# Fitting a nanobody to a patchwork surface

Binding a protein means displacing water. That is usually favorable over hydrocarbon and costly over charged or polar groups, which need new partners. The site considered here mixed both kinds, with aliphatic side chains lying among lysines, serines and an aspartate. It belongs to N-(5'-phosphoribosyl)anthranilate isomerase, a tryptophan biosynthesis enzyme from Clostridium kluyveri.

Target sequence: MIKVKICGLKRDEDIKCVNRYKPDYVGFVFSKSKRQVNLEQAKMLIANLDSSIKSVGVFVDEALEYVYNTSKILALDVIQFHGLEDEEYMRHFNEFTIWKALKVRCREDILNLNYKYADGIVLDNKTAGSGKCFDWDIARHIKIKKDLILAGGINEENVETAAYIVNPDIVDVSSGVESQGYKDSSKIKMFIEKVRNIK

Starting nanobody: QLQLVESGGGLVQAGGSMRLSCAASRNSQAKAVGWHRQAPGKQRELVAKIRGELIAYADSVKGRFTISRDNTKNTVYLQMNSLKVEDTAVYYCAAVLFKDHQEYWGQGTQVTVSS

A model of the two together, with the target as the first chain:
């Protein structure tokens, strides 16, 4: 059964929504973006998060101590590195569950997925925030022991096709469940229901 | 495997105080630690939990019980004040580690509050 991640939570309403519809993961973005949260905002949001839902912190090339302290204070279930973080940087977080994001444009970008210090690999398109998908056929035959997370332009309309082609462990959606720049409860509900019916 | 060992239980009169300790078998960085209890004939219930720096208490113990953690000793404490007969239960320590997400449980320690 494919698991669901809803990324970019920022408001109390977002927490109420996910507590009702229960995705497997939710993401908080600590890097600069429209969906950025700081430590104190995330702390309040996570305090109200249903215990069945795993929290993911998304970081982009941040200082080691900042990521470590933030992750410990919030008790993040997953640290997602979405920048140029290498194995030497990631080894300092070996006590945590780590996802490493890759920007995928062509097959060469996914030839080596053997990351010692990553527990999961996130496949994202090279043009972050565009709402466009990368060519999923590039990832069609990936077989790894680690979690495979499919992101980049995912929405209700394309998730079945994406899942069929890539066969990911997790699908990750952000803007695909938003209206007017905010998470849309109806879209979140329908997205989760759509994914739960794949198989 | 992480092992948790509770201590500090026993018999106490109502209105008294007692402190439970839970020692971890190794230097682990638990993301969540807590105390649960199970009274005779009842379901196990959460008493107090620390998740990261966030602390939560069951309504029935709020204001009377205090959970704390000493990371240098890998030990979690439950200070129980103003004890009531209704607090009589087996108290279990539980922890979840960052890496494996598995729940680890102690064997439990009996707390008996006499009138």
């Amino acid at each position: 059964m494919i698991k669901v991640k809803i990324c970019g939570l920022k408001r109390d309403e977002d927490i109420k929504c996910v507590n009702r519809y229960k995705p497997d993961y939710v993401g908080f973005v600590f890097s600069k973006s429209k969906r950025q949260v700081n430590l104190e905002q995330a702390k309040m949001l996570i305090a109200n998060l249903d215990s069945s839902i795993k929290s993911v912190g998304v970081f982009v090339d941040e200082a080691l101590e900042y990521v470590y302290n933030t992750s410990k204070i919030l008790a993040l279930d997953v640290i997602q590195f979405h920048g140029l973080e290498d194995e030497e940087y990631m080894r300092h977080f070996n006590e945590f569950t780590i996802w490493k994001a890759l920007k995928v444009r062509c097959r060469e970008d996914i030839l080596n997925l053997n990351y010692k210090y990553a527990d999961g690999i996130v496949l994202d398109n090279k043009t972050a925030g565009s709402g466009k998908c990368f060519d999923w056929d590039i990832a069609r035959h990936i077989k790894i022991k680690k979690d495979l997370i499919l992101a980049g332009g995912i929405n209700e309309e394309n998730v079945e096709t994406a899942a069929y082609i890539v066969n990911p462990d997790i699908v990750d959606v952000s803007s695909g469940v938003e209206s007017q720049g905010y998470k849309d409860s109806s879209k979140i509900k329908m997205f989760i229901e759509k994914v739960r019916n794949i198989k | 495997q992480l092992q948790l060992v509770e201590s500090g239980g026993g018999l106490v009169q109502a209105g008294g105080s007692m402190r439970l300790s839970c020692a971890a078998s190794r230097n682990s960085q638990a993301k969540a630690v807590g105390w649960h209890r199970q009274a005779p004939g009842k379901q196990r219930e959460l008493v107090a939990k620390i998740r990261g720096e966030l602390i939560a208490y069951a309504d029935s113990v709020k204001g009377r019980f205090t959970i704390s953690r000493d990371n240098t000793k890998n030990t979690v404490y439950l200070q129980m004040n103003s004890l009531k007969v209704e607090d009589t239960a087996v108290y279990y320590c539980a922890a979840v580690l960052f890496k494996d997400h598995q729940e680890y449980w102690g064997q439990g320690t009996q707390v008996t509050v006499s009138s």

All structures and binding effects described here were computed rather than measured. Residues are numbered sequentially along each chain, without an antibody numbering scheme, and the parent is the best design going into each round.

The starting model used all three binding loops. The nanobody's K31 in CDR1 and R51 in CDR2 formed salt bridges with target D77, while F98 in CDR3 rested against target K72, A75 and F96.

## Round 1: L54M and F98R

With L54M and F98R, predicted affinity worsened sharply. In the parent, L54 in CDR2 lay against target K43 and A47, and F98 supplied an aromatic face. The variant could not be placed reliably on the target. Exchanging a ring for a charge may have hurt, but the two mutations were not separated.

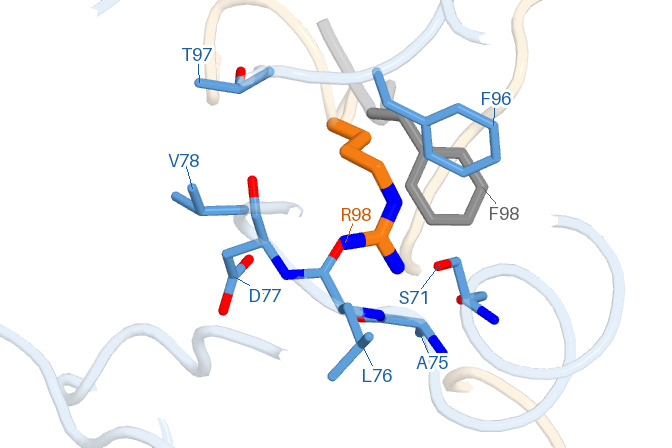
F98R overlaid on the parent's pose near target A75, D77 and F96, with the old side chain gray, the new one orange and target residues blue. In every panel, a dashed line is a polar contact in that particular model; only those that persist from model to model count as bonds in the text.

## Round 2: F98T

F98T alone was predicted to be a major setback. Threonine is small and partly polar, and probably could not cover target K72, A75 and F96 as the ring had. No dependable binding arrangement emerged.

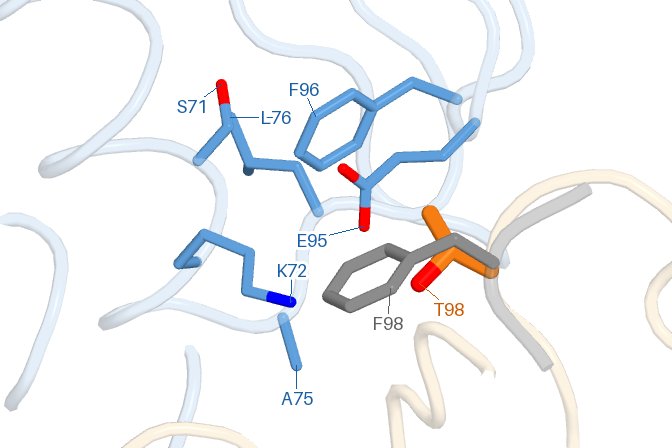
F98T overlaid on the parent's pose beside target K72, A75 and F96.

## Round 3: E53K

E53K strongly disfavored complex formation in the prediction. In CDR2, E53 had paired with target K43, touched I73 and shared a backbone hydrogen bond with it. Reversing the charge could have turned attraction to K43 into repulsion, though the variant's position was too uncertain to show this.

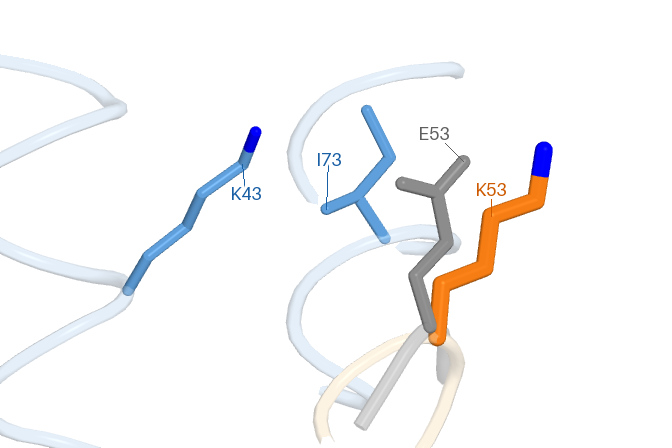
E53K with target K43 and I73.

## Round 4: F98L

Next came F98L, and computed affinity fell steeply. Leucine kept the position hydrophobic, yet gave no convincing complex. This suggested that the contact with target K72, A75 and F96 depended on the ring's size or flatness.

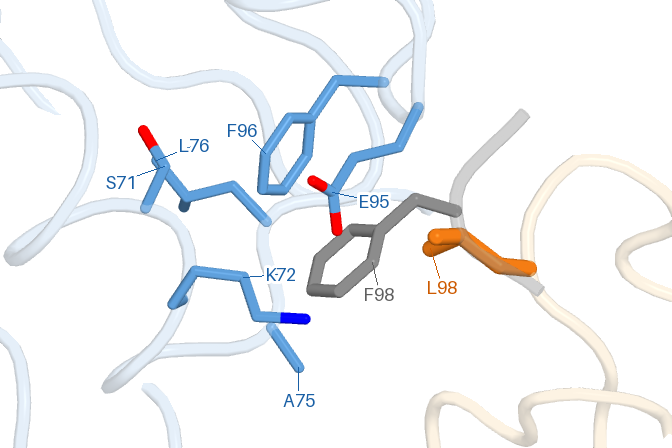
F98L beside target K72, A75 and F96.

## Round 5: K31M, R51V and F98H

Together, K31M, R51V and F98H were a large predicted step backward. They removed both positive partners of target D77 and put a smaller, more polar ring at 98. The new contacts could not be established, and no single mutation could be blamed. The starting design remained the parent.

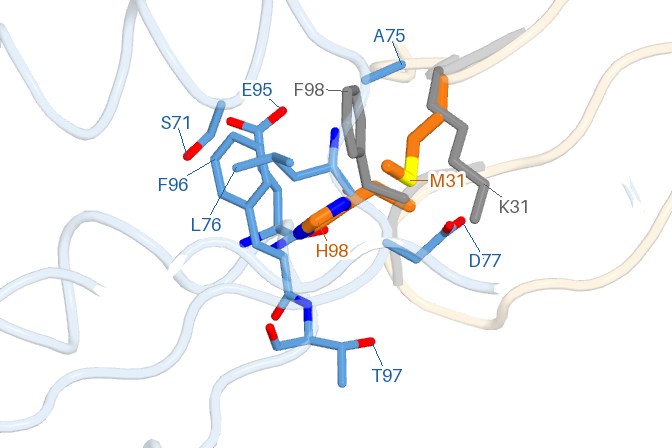
F98H and K31M overlaid on the parent's pose near target A75, D77 and F96.

## Round 6: R51V and K99N

R51V with K99N was predicted to favor complex formation, and both were carried forward. V51 gave up arginine's salt bridge to target D77 and only grazed the surface around I46 and I73. In CDR3, K99 had formed hydrogen bonds with target E95, F96 and T97 and a salt bridge with D119, whereas N99 found no consistent partner.

The nanobody also shifted. Its Q29 lost a hydrogen bond to target K72, while its K31 left A75, settled against D77 and gained hydrogen bonds to the target backbone at S51 and I53. The new seating may have outweighed the losses, although neither mutation was tested alone.

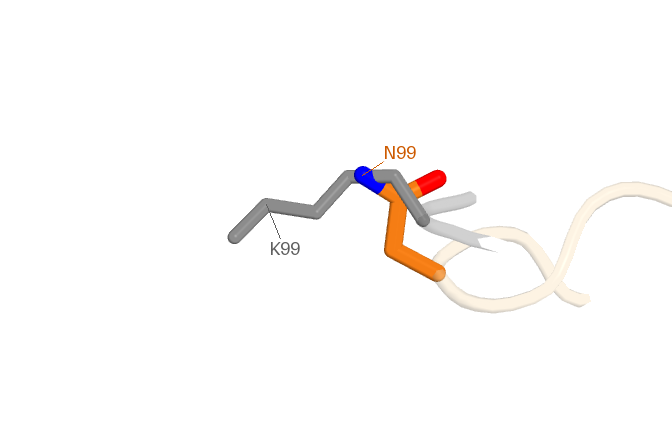
K99N, with the earlier nanobody overlaid on the variant's pose and no target residue close enough to draw.

## Round 7: V96F

With V96F, predicted affinity improved, giving a new parent. Valine at this CDR3 position had touched target S51, and phenylalanine reached S52 as well, plausibly burying more of that loop. The backbones of nanobody L97 and D100 gained hydrogen bonds to target K54, although nanobody K31 now sat close to that like charge.

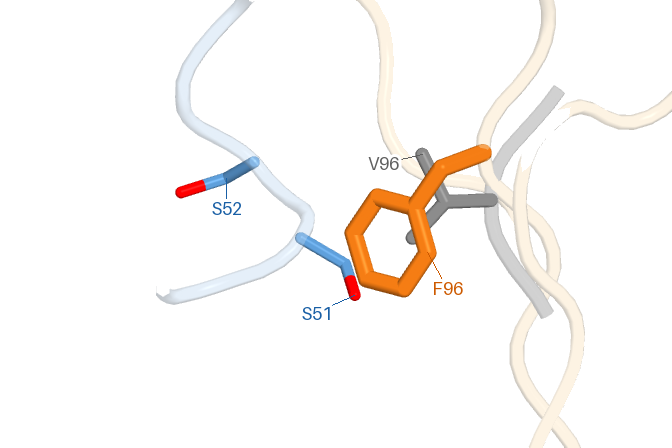
V96F with target S51 and S52.

## Round 8: E53Y and F98M

E53Y with F98M was modelled as a severe setback. In the parent, E53 held target I73, and F98 now lay against A75 and D77. The variant had no trustworthy placement. Added bulk at 53, a flexible chain replacing the ring at 98, or both could have been responsible.

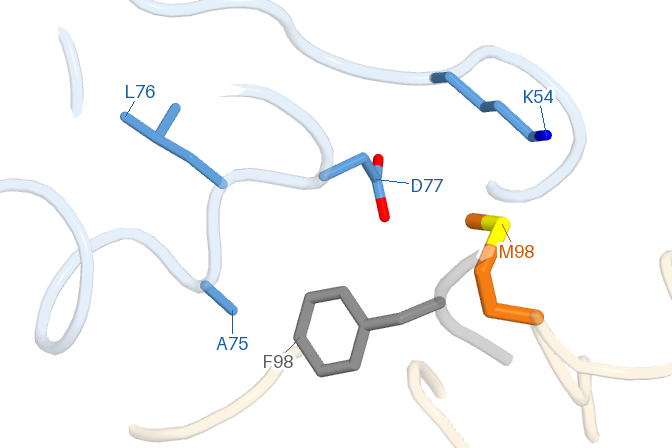
F98M near target K54, A75, L76 and D77.

## Round 9: H101D

H101D favored the predicted complex and was kept. In CDR3, histidine had leaned on target K3, Y25 and K54, with a hydrogen bond to Y25. Aspartate instead formed salt bridges with both lysines, a charge match that probably explained the gain. Target K54 lost its hydrogen bonds to nanobody L97 and D100, but also its unfavorable closeness to nanobody K31.

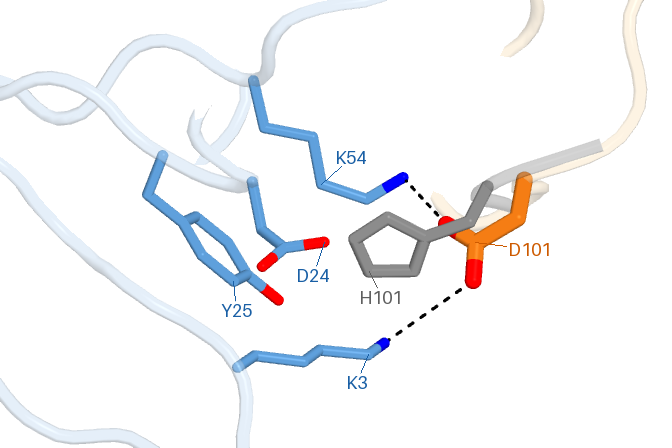
H101D with target K3, D24, Y25 and K54.

## Round 10: L54E

After L54E, expected affinity was much worse. Leucine had covered target K43 and I46. Glutamate retained only the K43 contact, without forming a salt bridge, and a new hydrogen bond from nanobody K49 to target S51 did not compensate. The likely costs were lost hydrophobic contact and a poorly paired charge.

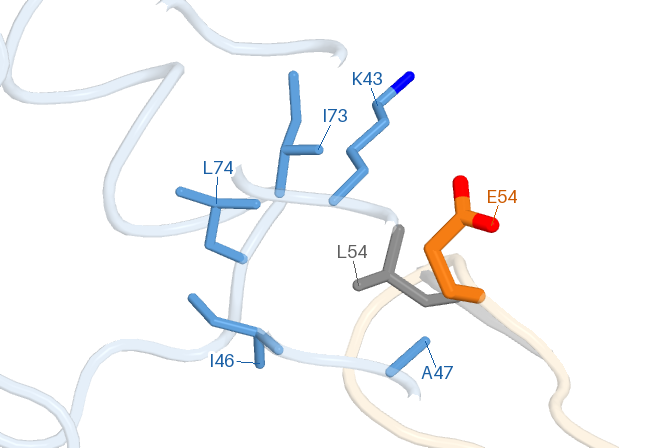
L54E near target K43, I46 and A47.

## Round 11: K31R, A32V and L54V

K31R, A32V and L54V were a predicted improvement, and all three entered the parent. R31 preserved the salt bridge to target D77 and the hydrogen bond to the S51 backbone, but lost the one to I53. Beside it, V32 pressed against target S51, which alanine had scarcely reached. V54 kept target K43 and exchanged I46 for A47.

Nanobody V51 now met target I46, and nanobody K49 met A47. A closer overall fit seemed plausible, but the credit belonged to the group.

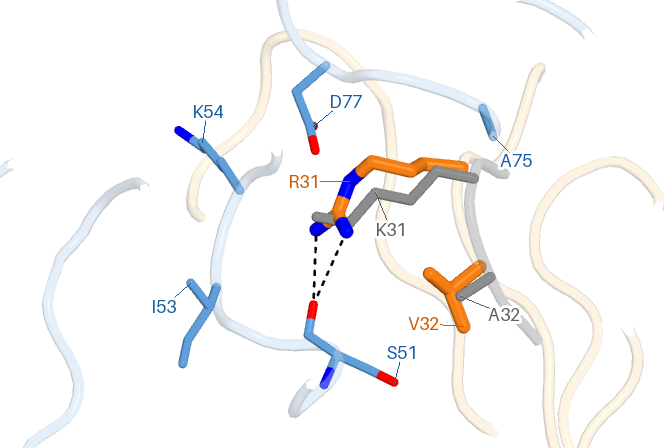
K31R and A32V near target S51, I53 and D77.

## Round 12: F98I

F98I was predicted to weigh heavily against complex formation. Where phenylalanine had covered target A75 and D77, isoleucine only brushed D77. As with leucine, a branched hydrocarbon appeared unable to replace the broad ring.

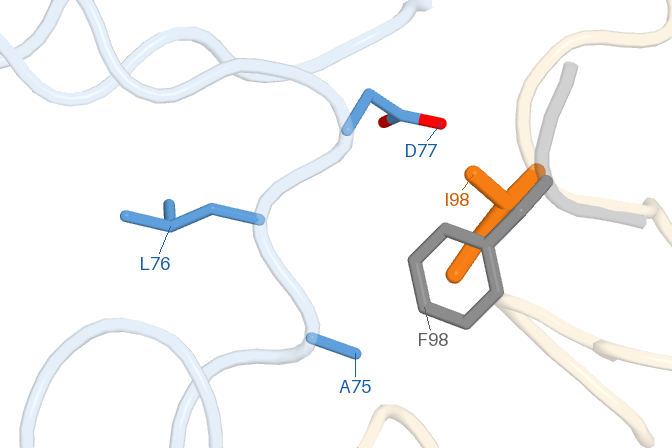
F98I beside target A75, L76 and D77.

## Round 13: A30I

With A30I, computed affinity rose, and the mutation was retained. Neither side chain made a lasting target contact from this CDR1 position, so the contacts did not explain the result.

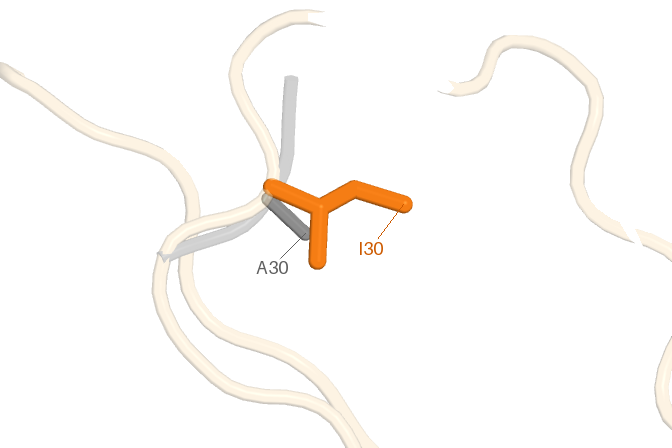
A30I, with no target residue close enough to draw.

## Round 14: R31Y

R31Y was a large predicted loss. Arginine had linked target D77 and the S51 backbone, whereas the tyrosine variant could not be positioned with confidence. A neutral ring cannot supply that salt bridge, which may have been decisive.

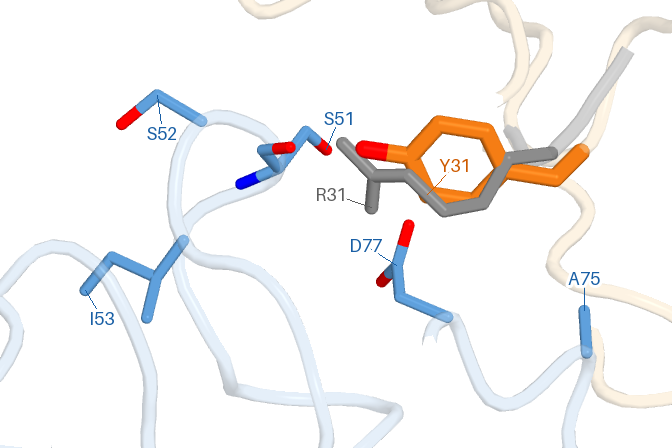
R31Y overlaid on the parent's pose near target S51, I53 and D77.

## Round 15: A56W

A56W left predicted complex formation about the same, so the parent stood. In CDR2, tryptophan kept alanine's contact with target A47 and added a hydrogen bond to N48. That bond may have done little more than replace one to water.

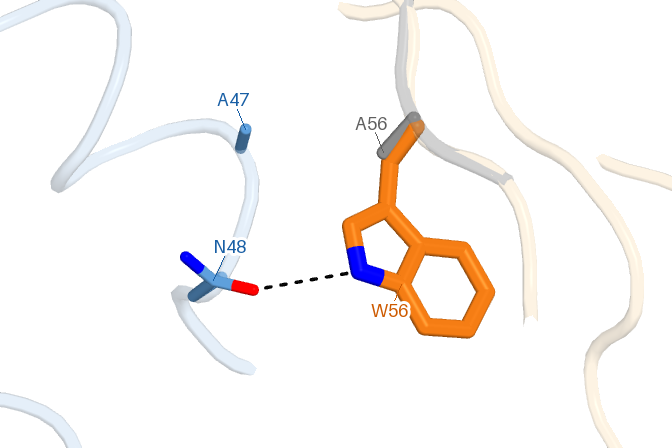
A56W with target A47 and N48.

## The resulting nanobody

The best design came from round 13 and carried A30I, K31R, A32V, R51V, L54V, V96F, K99N and H101D. It was predicted to bind far better than the start, with a confidently modelled interface.

Final sequence: QLQLVESGGGLVQAGGSMRLSCAASRNSQIRVVGWHRQAPGKQRELVAKIVGEVIAYADSVKGRFTISRDNTKNTVYLQMNSLKVEDTAVYYCAAFLFNDDQEYWGQGTQVTVSS

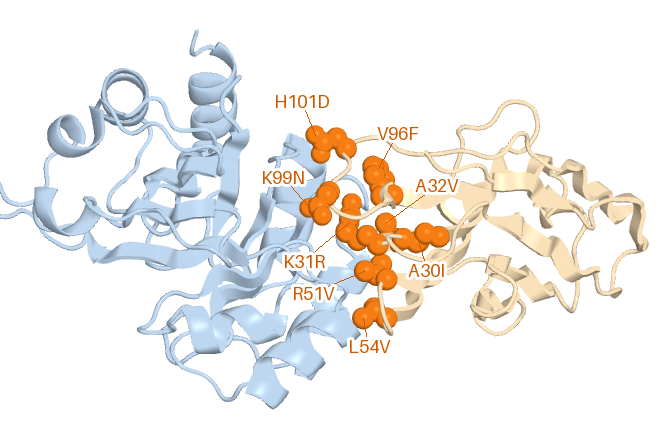
The final complex, with the target pale blue, the nanobody pale orange and side chains that differ from the start as orange spheres.

## What this target wants

The predictions favored two charge matches: a positive side chain at nanobody position 31, reaching target D77 and the S51 backbone, and aspartate at 101, pairing with target K3 and K54. They also favored phenylalanine at 98 against target A75 and D77, and at 96 over target S51 and S52.

Compact hydrophobic residues filled out the interface. Valines at nanobody positions 32, 51 and 54 met target S51, I46 and A47 respectively, though each arrived alongside other mutations. Hydrogen bonds tied nanobody E53 to target I73, K49 to the backbone of target A47 and L49, and, in the final model, N99 to target T97.

The predictions argued most consistently against replacing F98, where threonine, leucine and isoleucine each did badly alone. They also disfavored lysine at 53, glutamate at 54 and tyrosine at 31, while extra bulk at 56 offered no clear benefit.